# Side-chain variants of a minibinder against a bacterial F420-dependent NADP oxidoreductase

An exposed β-strand poses a mixed chemical problem: its backbone needs hydrogen-bond partners, while its nonpolar side chains need shelter from water. The site considered here, on a bacterial coenzyme F420-dependent NADP oxidoreductase, sets such a strand between helices bearing both hydrophobic and charged groups.

Target sequence, possibly one domain of the enzyme: MRDAVEADTIILAVPFGEHREVAKALPSWKGKTIIDAMNALVPLEELNGLPSSVFVAKAFTGAKLAKGFNHLVAATLAADPIVEGGHRVVFLSSDDEDATAPVAALAKQLGFAPVKLGKLDEGGALVHARGRTWGRLIFQDLFKKEQ

Starting minibinder, 63 residues: DHFFEYAKAHKEIAKKHVIFIIASGEERPDYIFVFTPEGEIYRFKGGEDYPKINRLLYRLLNR

Structure prediction before any mutation:
């Protein structure tokens, strides 16, 4: 019997603490890509001063991880990202260079304009939620027009 | 409505084998939705249904 083609990428947008529940689905995430779209609203000491996506990457052991889409609320993610010739911007960051390119390609296929912001402690820290609205007020309505 | 439009966007990426796991809200969502590469949408109860979500994920991510 021919097997169905496996899924290999997960966009994860659940409450941050619940990422550990999702990670239980597999004993190893090798060969899988995780796109961390969550907003971690936890005390700083729980993160030891590190970007929240570092903890997500450790929970999904073996996966390629990129942070992205987290600055957009669910309704905006569901809306058409193409507006009058512009594409809604999504910021991407990762400590794994191999994770960024396929995630950018996916974001583009979904109709977004991906903008790479480097490592998790650089771009990831920039878009990290310190409260519900901090990053969303700054980055929510950015569009990139095609030339 | 908005989930229907989101499912339409997914058909372009079905061959990329992407799963979306999206909460209906951020802190205590009523629902967690799983969108499959084939465009199916499953709805689970937030906070309670992770064992069921994980059984679905296991099937989608293996073989």
């Amino acid at each position: 019997m021919r097997d169905a083609v496996e899924a290999d990428t997960i966009i994860l947008a659940v409450p941050f603490g619940e990422h550990r529940e999702v990670a239980k689905a597999l004993p190893s995430w090798k060969g899988k890509t995780i796109i961390d779209a969550m907003n971690a609203l936890v005390p700083l000491e729980e993160l030891n001063g590190l970007p929240s996506s570092v903890f997500v990457a450790k929970a999904f052991t073996g996966a390629k991880l990129a942070k992205g889409f987290n600055h957009l609320v669910a309704a905006t993610l569901a809306a058409d990202p193409i507006v009058e010739g512009g594409h809604r911007v999504v910021f991407l960051s990762s400590d794994d260079e191999d994770a960024t390119a396929p995630v950018a390609a996916l974001a583009k296929q979904l109709g977004f304009a991906p903008v790479k912001l480097g490592k998790l402690d650089e771009g990831g820290a920039l878009v990290h939620a310190r409260g519900r609205t901090w990053g969303r007020l700054i980055f929510q309505d950015l569009f990139k027009k095609e030339q | 409505d908005h989930f229907f439009e989101y499912a339409k966007a997914h058909k372009e990426i079905a061959k990329k084998h992407v799963i979306f796991i999206i909460a209906s809200g951020e802190e205590r969502p009523d629902y967690i939705f799983v969108f499959t590469p084939e465009g199916e949408i499953y709805r689970f109860k937030g906070g309670e249904d992770y064992p069921k979500i994980n059984r679905l994920l296991y099937r989608l991510l293996n073989r």

All structures and binding outcomes below are computed, and none is measured.

In the starting model, the binder's first strand and the residues leading into it pair with the target backbone from Asp8 to Ala13. Its first helix meets target Leu77, Ala78 and Leu110, and its second helix follows the target from Glu18 to Lys32. Each step makes one mutation in the binder and compares it with the baseline, meaning the best design so far.

## 1. Ala23Val

It would seem that Ala23Val leaves predicted affinity far lower, so the baseline stands. Ala23, in the binder's first strand, pairs with the backbone of target Ala13. With valine, the binder cannot be placed reliably on the target. The branched side chain may be too bulky for the strands to meet in this alignment.

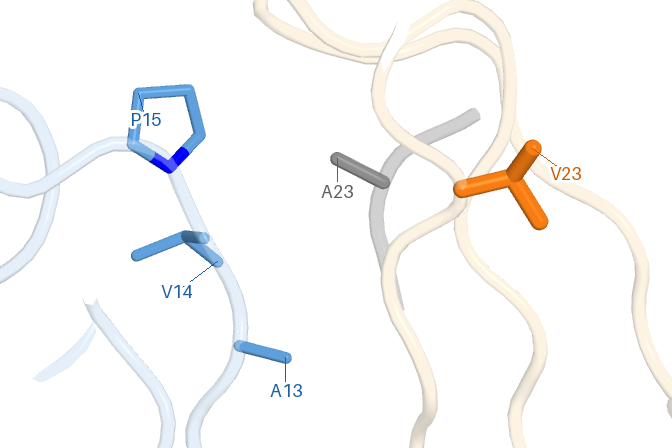
Ala23Val beside target Ala13, Val14 and Pro15, with the old side chain in gray, the new one in orange and target residues in blue. In every panel, a dashed line is a polar contact in that particular model; the discussion ignores those that don't recur across predictions.

## 2. Phe20Ile

Computed against the baseline, Phe20Ile is positive for binding and is carried forward. In the first strand, phenylalanine touches target Ile11 and Leu110, whereas isoleucine keeps only Ile11. Binder Ile21 gains contact with target Val14, and binder His17 lets go of target Glu6 and Ala7. Isoleucine's preference for strand geometry may help, since the contacts alone do not explain the gain.

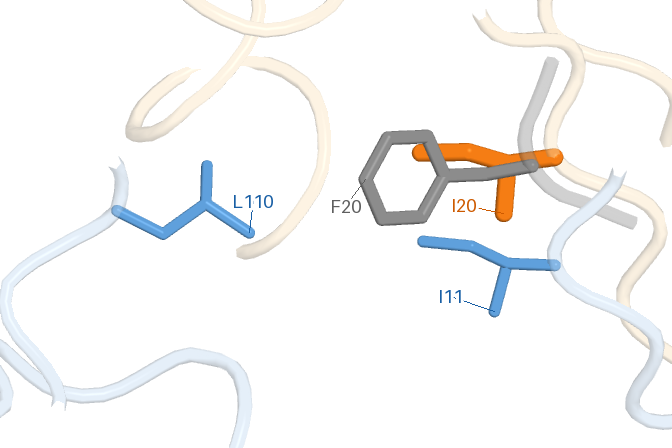
Phe20Ile with target Ile11 and Leu110.

## 3. Gly46Ile

The binder is altered by Gly46Ile, and its modelled grip is thereby loosened. Glycine is retained. This loop residue has no lasting contact with the target, while isoleucine reaches target Pro15 and binder Tyr50 loses target Val22. The loop may need glycine's backbone freedom to position the second helix.

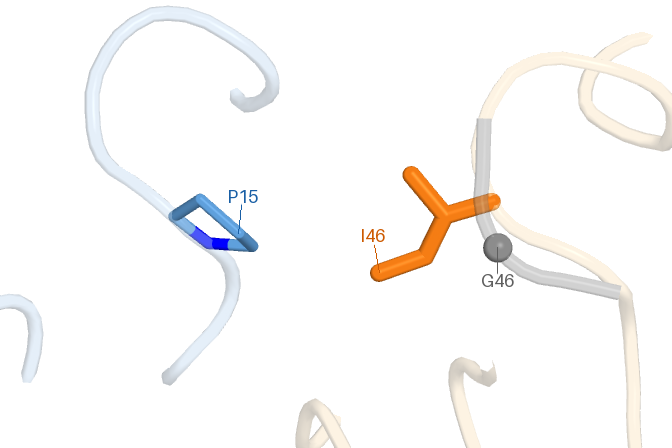
Gly46Ile with target Pro15.

## 4. Val18Lys

Swap in Val18Lys and the design ends up a stronger predicted binder, becoming the baseline. Valine, in the loop before the first strand, rests against target Thr9 and Ile11. Lysine only grazes target Ala7, and the binder moves. Its His17 gives up backbone pairing with target Asp8, meets target Leu106 and Gln109, and hydrogen-bonds to the latter. Binder Tyr6 and Ile19 lose target Leu77 and Ala7, respectively.

Because lysine is costly to bury, it may favor a placement that frees position 18 and seats the first helix better. In this baseline, the binder's strand pairing is offset by two residues from that of the starting design.

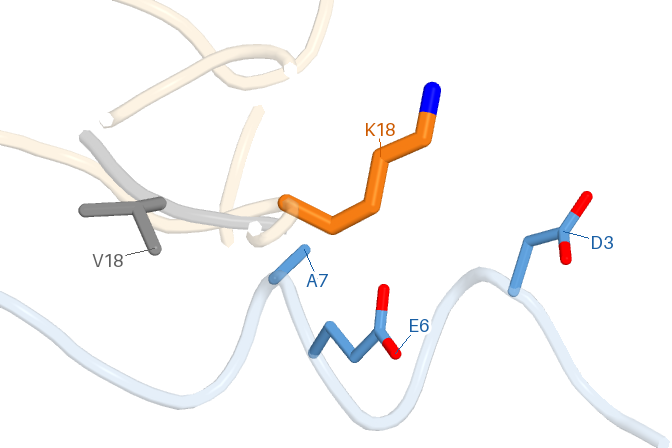
Val18Lys near target Asp3, Glu6 and Ala7, with the old binder superimposed on the new pose.

## 5. Ser24Thr

Were the binder to take on Ser24Thr, the expected result would be essentially no change in binding, and serine stays. Ser24, at the end of the first strand, pairs with the backbone of target Ala13 and touches Pro15. Threonine preserves the pairing without the proline contact, which suggests that the latter contributes little.

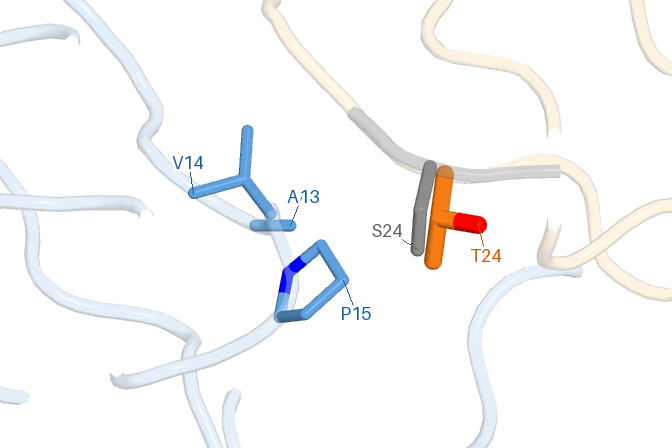
Ser24Thr with target Ala13, Val14 and Pro15.

## 6. Arg63Leu

The verdict on Arg63Leu is that predicted binding is largely unaffected, so the baseline holds. The binder's terminal arginine touches target Ala4 and lies near the similarly charged target Arg2. Leucine merely brushes target Glu6. Relief of repulsion may offset the lost contact, or the chain end may simply matter little.

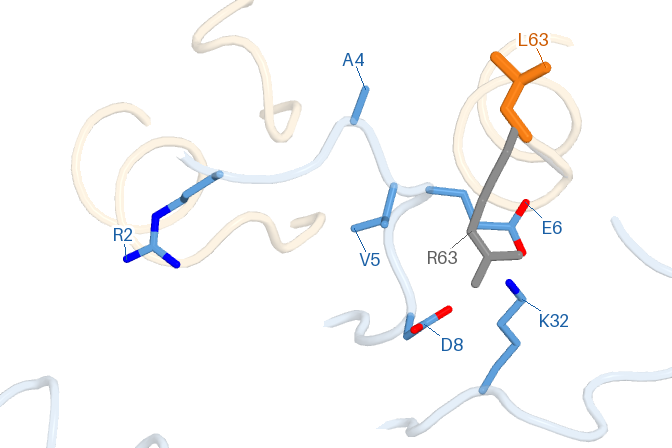
Arg63Leu among target residues including Arg2, Ala4 and Glu6.

## 7. Lys18Tyr

Lys18Tyr appears to leave computed affinity much lower, and lysine is kept. Where lysine hardly engages the target, tyrosine lies against target Thr9 and Leu106, and the binder shifts. Binder Tyr6, Ile13 and Ile19 gain nonpolar contacts, but His17 loses target Leu106 and Gln109, including its hydrogen bond. Like the earlier valine, tyrosine offers a surface that can be buried, and this may draw the loop into a less favorable arrangement.

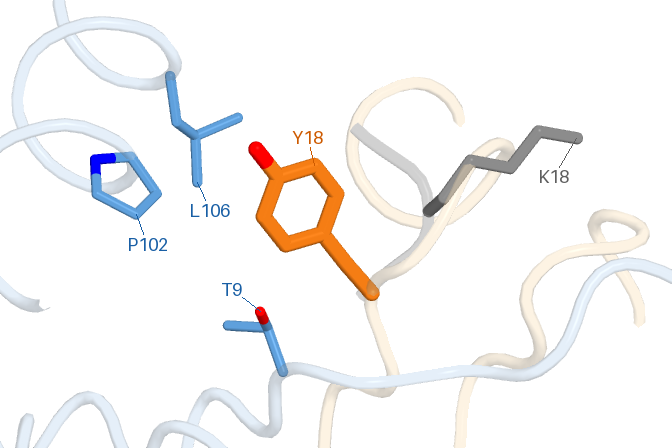
Lys18Tyr near target Thr9, Pro102 and Leu106, with the old binder overlaid on the new pose.

## 8. Ile22Ser

Relative to the baseline, the computed effect of Ile22Ser is strongly negative for binding, and it is discarded. Ile22, in the middle of the first strand, pairs with the backbone of target Ile11 and Ala13 while covering Leu12 and Val14. The serine variant yields no trustworthy model of the complex. Serine could make the same backbone bonds, so the likely deficits are hydrophobic cover and strand preference.

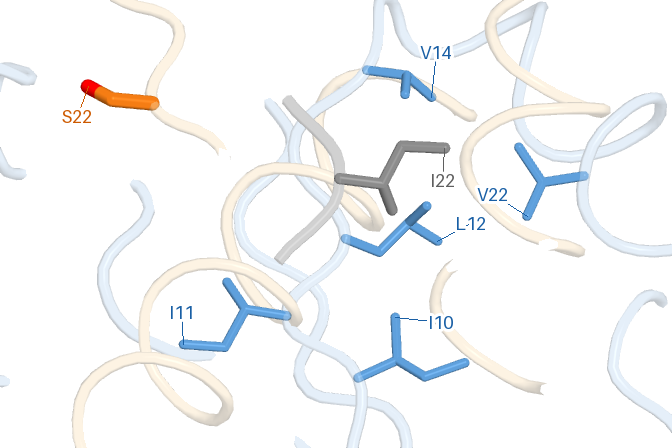
Ile22Ser beside target Ile10, Ile11, Leu12, Val14 and Val22, with the variant superimposed on the earlier design's pose.

## 9. Ser24Ala

Altering the binder by Ser24Ala keeps its predicted grip about as it was, and the mutation is not adopted. Alanine retains both the backbone bond to target Ala13 and the contact with Pro15. The serine hydroxyl therefore seems dispensable.

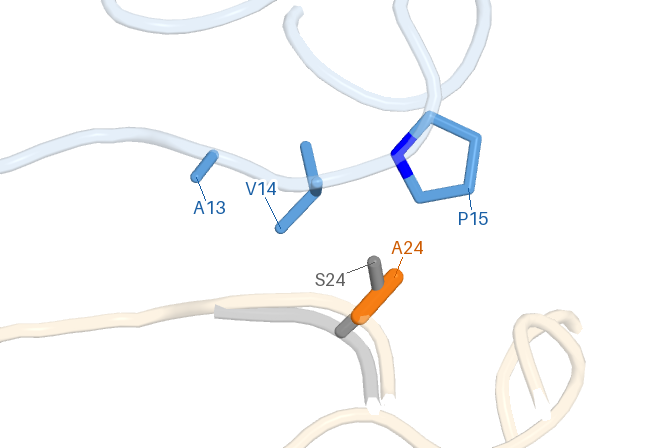
Ser24Ala with target Ala13, Val14 and Pro15.

## 10. His17Met

With His17Met swapped in, the design ends up a far weaker predicted binder, so histidine remains. At the end of the first helix, His17 contacts target Leu106, Gln109 and Leu110 and hydrogen-bonds to Gln109. Methionine keeps only Leu106. The binder moves, bringing its His10 to target Leu110 and its Ile13 to target Gln109, while its Tyr6 and Ala9 lose target Ala74 and Ala78. A flat, partly polar ring plausibly locates the helix on this mixed surface better than a flexible nonpolar chain does.

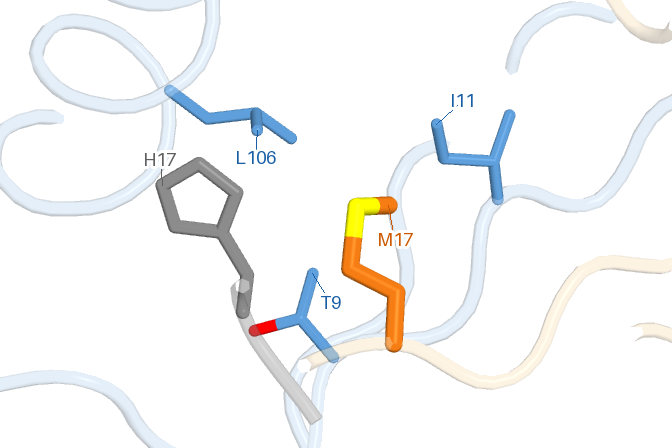
His17Met near target Thr9, Ile11 and Leu106, with the old binder overlaid on the new pose.

## 11. Ile20Gln

Were the binder to adopt Ile20Gln, the predicted result would be a large loss of binding, so isoleucine stays. In the current alignment, Ile20 pairs with the backbone of target Thr9 and Ile11 and leans on Ile10. With glutamine, no dependable bound arrangement emerges. Both isoleucine and the original phenylalanine are hydrophobic, and a polar amide probably suits this nonpolar strand poorly.

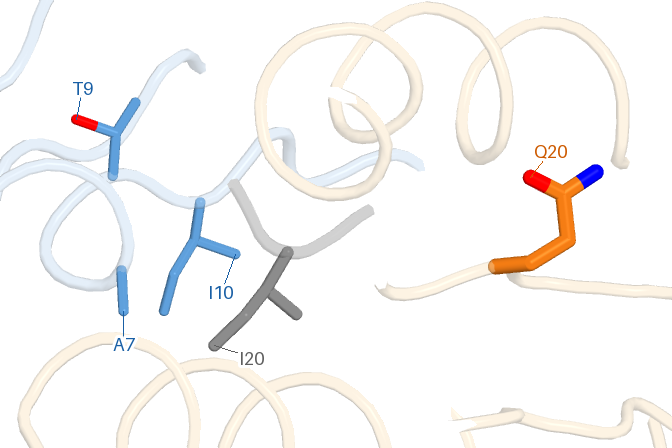
Ile20Gln beside target Ala7, Thr9 and Ile10, with the variant placed on the earlier design's pose.

## 12. Gly25Phe

The net result of Gly25Phe is improved binding in the prediction, and this variant becomes the baseline. Glycine, in the loop after the first strand, makes no persistent target contact. Phenylalanine reaches target Ala74, and binder Tyr6 gains target Ala78, although binder His17 loses its hydrogen bond to target Gln109. Covering these small nonpolar helix residues seems to outweigh the lost bond.

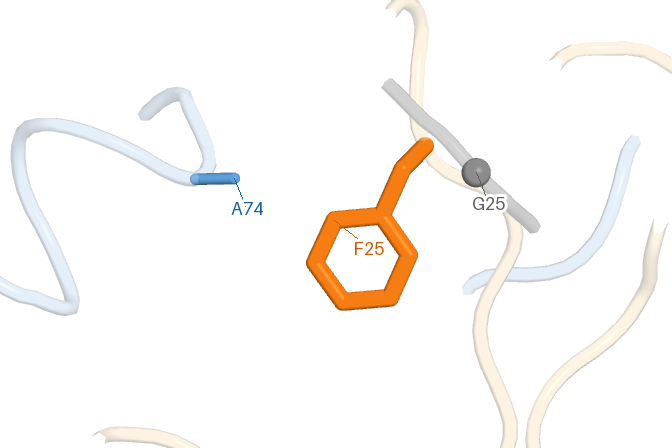
Gly25Phe with target Ala74.

## 13. Tyr50Lys

It would seem that Tyr50Lys leaves modelled affinity roughly where it was, and the baseline is unchanged. Tyr50, in the second helix, hydrogen-bonds to target Glu18 and lies along Glu18, Glu21 and Val22. Lysine forms a salt bridge with Glu18 and keeps Glu21. Binder Ile22 and Ile32 gain target Ile10 and Glu18, respectively, while binder Ala23 loses target Ala13. The charge pair may just compensate for the missing ring.

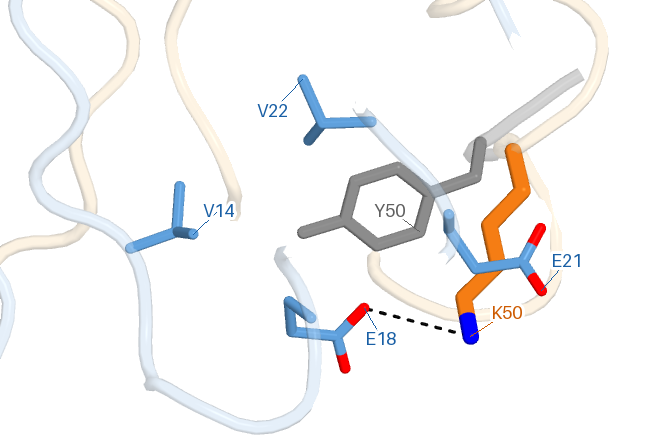
Tyr50Lys with target Val14, Glu18, Glu21 and Val22.

## 14. Tyr50Arg

Computed against the baseline, Tyr50Arg is about flat for binding and is set aside. Arginine likewise forms a salt bridge with target Glu18 and touches Glu21, with the same changes elsewhere as lysine. Exposed salt bridges compete with hydration, which may explain why neither cation brings an advantage.

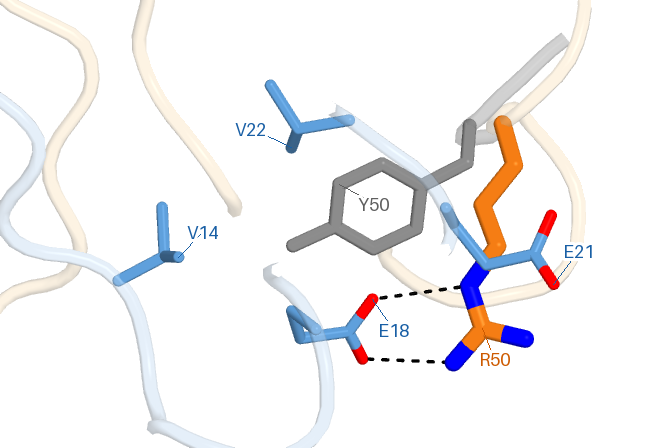
Tyr50Arg with target Val14, Glu18, Glu21 and Val22.

## 15. Leu61Tyr

The binder is changed by Leu61Tyr, and its expected grip stays much as it was. Leucine is retained. Near the end of the second helix, it nestles among target Ile10, Leu26, Trp29 and Lys32, with its backbone hydrogen-bonded to Lys32. Tyrosine gives up Trp29 and that bond, but touches target Ala7 and bonds to its backbone. Elsewhere, binder Ile22 gains target Ile10, while binder Ala23, Ser24 and Tyr58 shed packing contacts. These exchanges apparently balance.

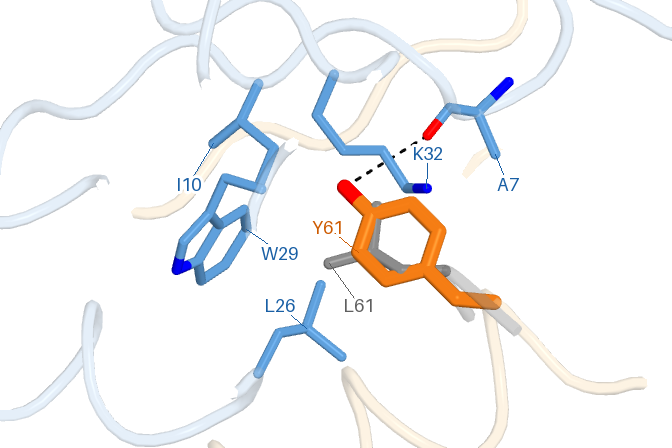
Leu61Tyr with target Ala7, Ile10, Leu26, Trp29 and Lys32.

## 16. Arg63His

Swap in Arg63His and the design is predicted to bind much like the baseline, which stands. Here the terminal arginine forms a salt bridge with target Glu6. Histidine still touches Glu6 but hydrogen-bonds to the backbone of target Ala7, and binder His17 regains its bond to target Gln109. Together with the leucine variant, this suggests that the terminal charge is optional.

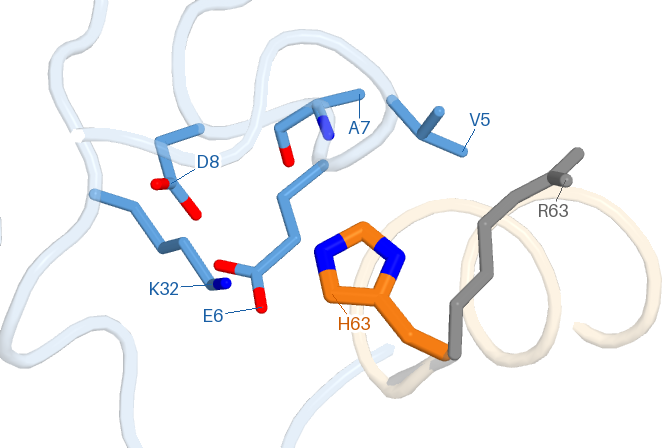
Arg63His among target residues including Glu6, Ala7 and Lys32.

## 17. Ser24Thr

Were the baseline, now carrying Phe25, to take on Ser24Thr, computed binding would show no real change, so serine again stays. Threonine keeps both target Ala13 and Pro15 this time. Binder Leu60 gains backbone pairing with target Ala7 and binder Arg63 reaches target Ala4, while binder Ala23 and Ile32 lose target Ala13 and Val14. Position 24 appears to act mainly through its backbone.

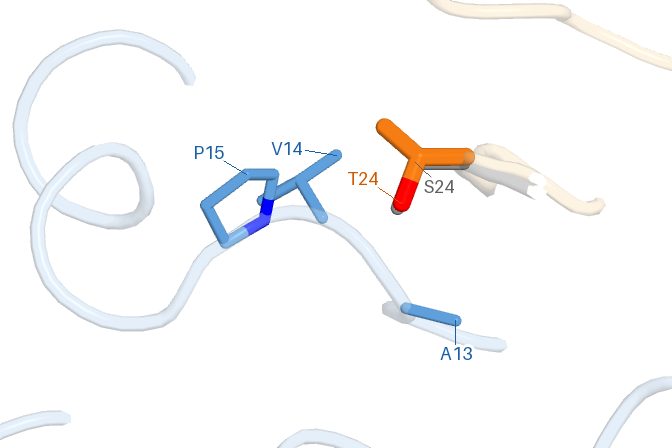
Ser24Thr beside target Ala13, Val14 and Pro15.

## 18. Tyr50Asn

The verdict on Tyr50Asn is that modelled binding is essentially unaffected, and tyrosine is kept. Asparagine hydrogen-bonds to target Glu18 and touches Glu21 without reaching Val22. Other contacts change as they do with lysine, except that binder Ile32 also loses target Val14. Every residue tried here offers Glu18 a polar partner, which may be sufficient.

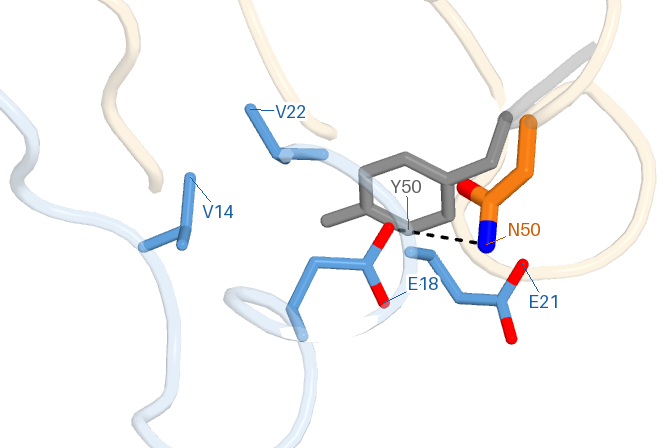
Tyr50Asn with target Val14, Glu18, Glu21 and Val22.

## 19. Ile32Asn

Ile32Asn appears to leave predicted affinity far lower and is not carried forward. Ile32, in the binder's second strand, rests on target Val14, whereas asparagine finds no stable partner on the target. The first helix also changes contacts: its Tyr6 and Ala9 lose the target's Ala74, Ala75 and Ala78 patch, while its Ile13, Lys15 and His17 gain target Gln109, Val5 and Ala105. Since steps 17 and 18 lose the Val14 contact without evident cost, asparagine may instead disturb the binder's own hydrophobic packing.

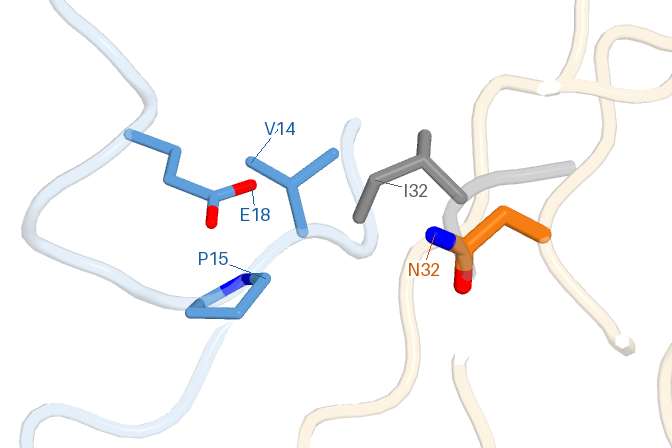
Ile32Asn with target Val14, Pro15 and Glu18.

## The resulting design and what the predictions favor

The best design of the series is Val18Lys + Phe20Ile + Gly25Phe. It is predicted to bind far better than the starting design, and its interface is modelled with confidence.

Final sequence: DHFFEYAKAHKEIAKKHKIIIIASFEERPDYIFVFTPEGEIYRFKGGEDYPKINRLLYRLLNR

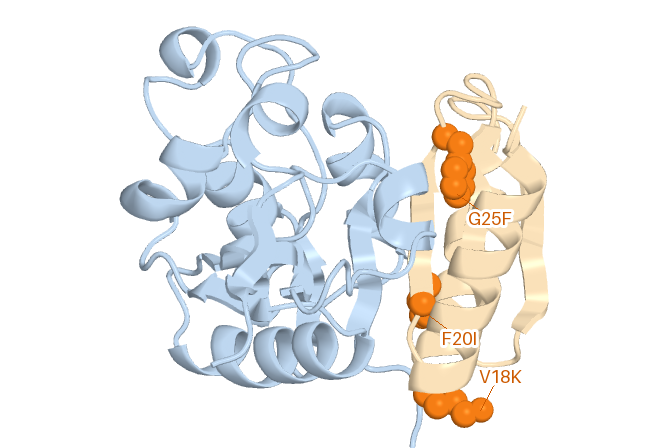
The whole final complex, with the target in pale blue, the binder in pale orange and side chains that differ from the start as orange spheres.

The predictions favor a binder that pairs its strand with target Thr9, Ile11 and Ala13 and covers the neighboring nonpolar side chains. Isoleucines at binder positions 20 and 22 do both, with Ile32 probably supporting them from the second strand. On one flank, binder His17 meets target Leu106, Gln109 and Leu110, while the binder's aromatic Tyr6 and Phe25 cover the alanine patch around target Ala74. Lysine is preferred at binder position 18, although it scarcely touches the target.

The other flank is more permissive. Binder position 50 accepts varied hydrogen-bond donors facing target Glu18, and position 61 accepts leucine or tyrosine against target Ile10 and Leu26. Position 63 tolerates each residue tried, as does position 24 on the strand, where all are small.

The predictions argue against polar residues at binder positions 20, 22 and 32, methionine at 17, tyrosine at 18, isoleucine in place of Gly46 and, at least in the starting alignment, valine at 23. Added hydrophobic contact appears useful only where it leaves the strand and both helices well seated.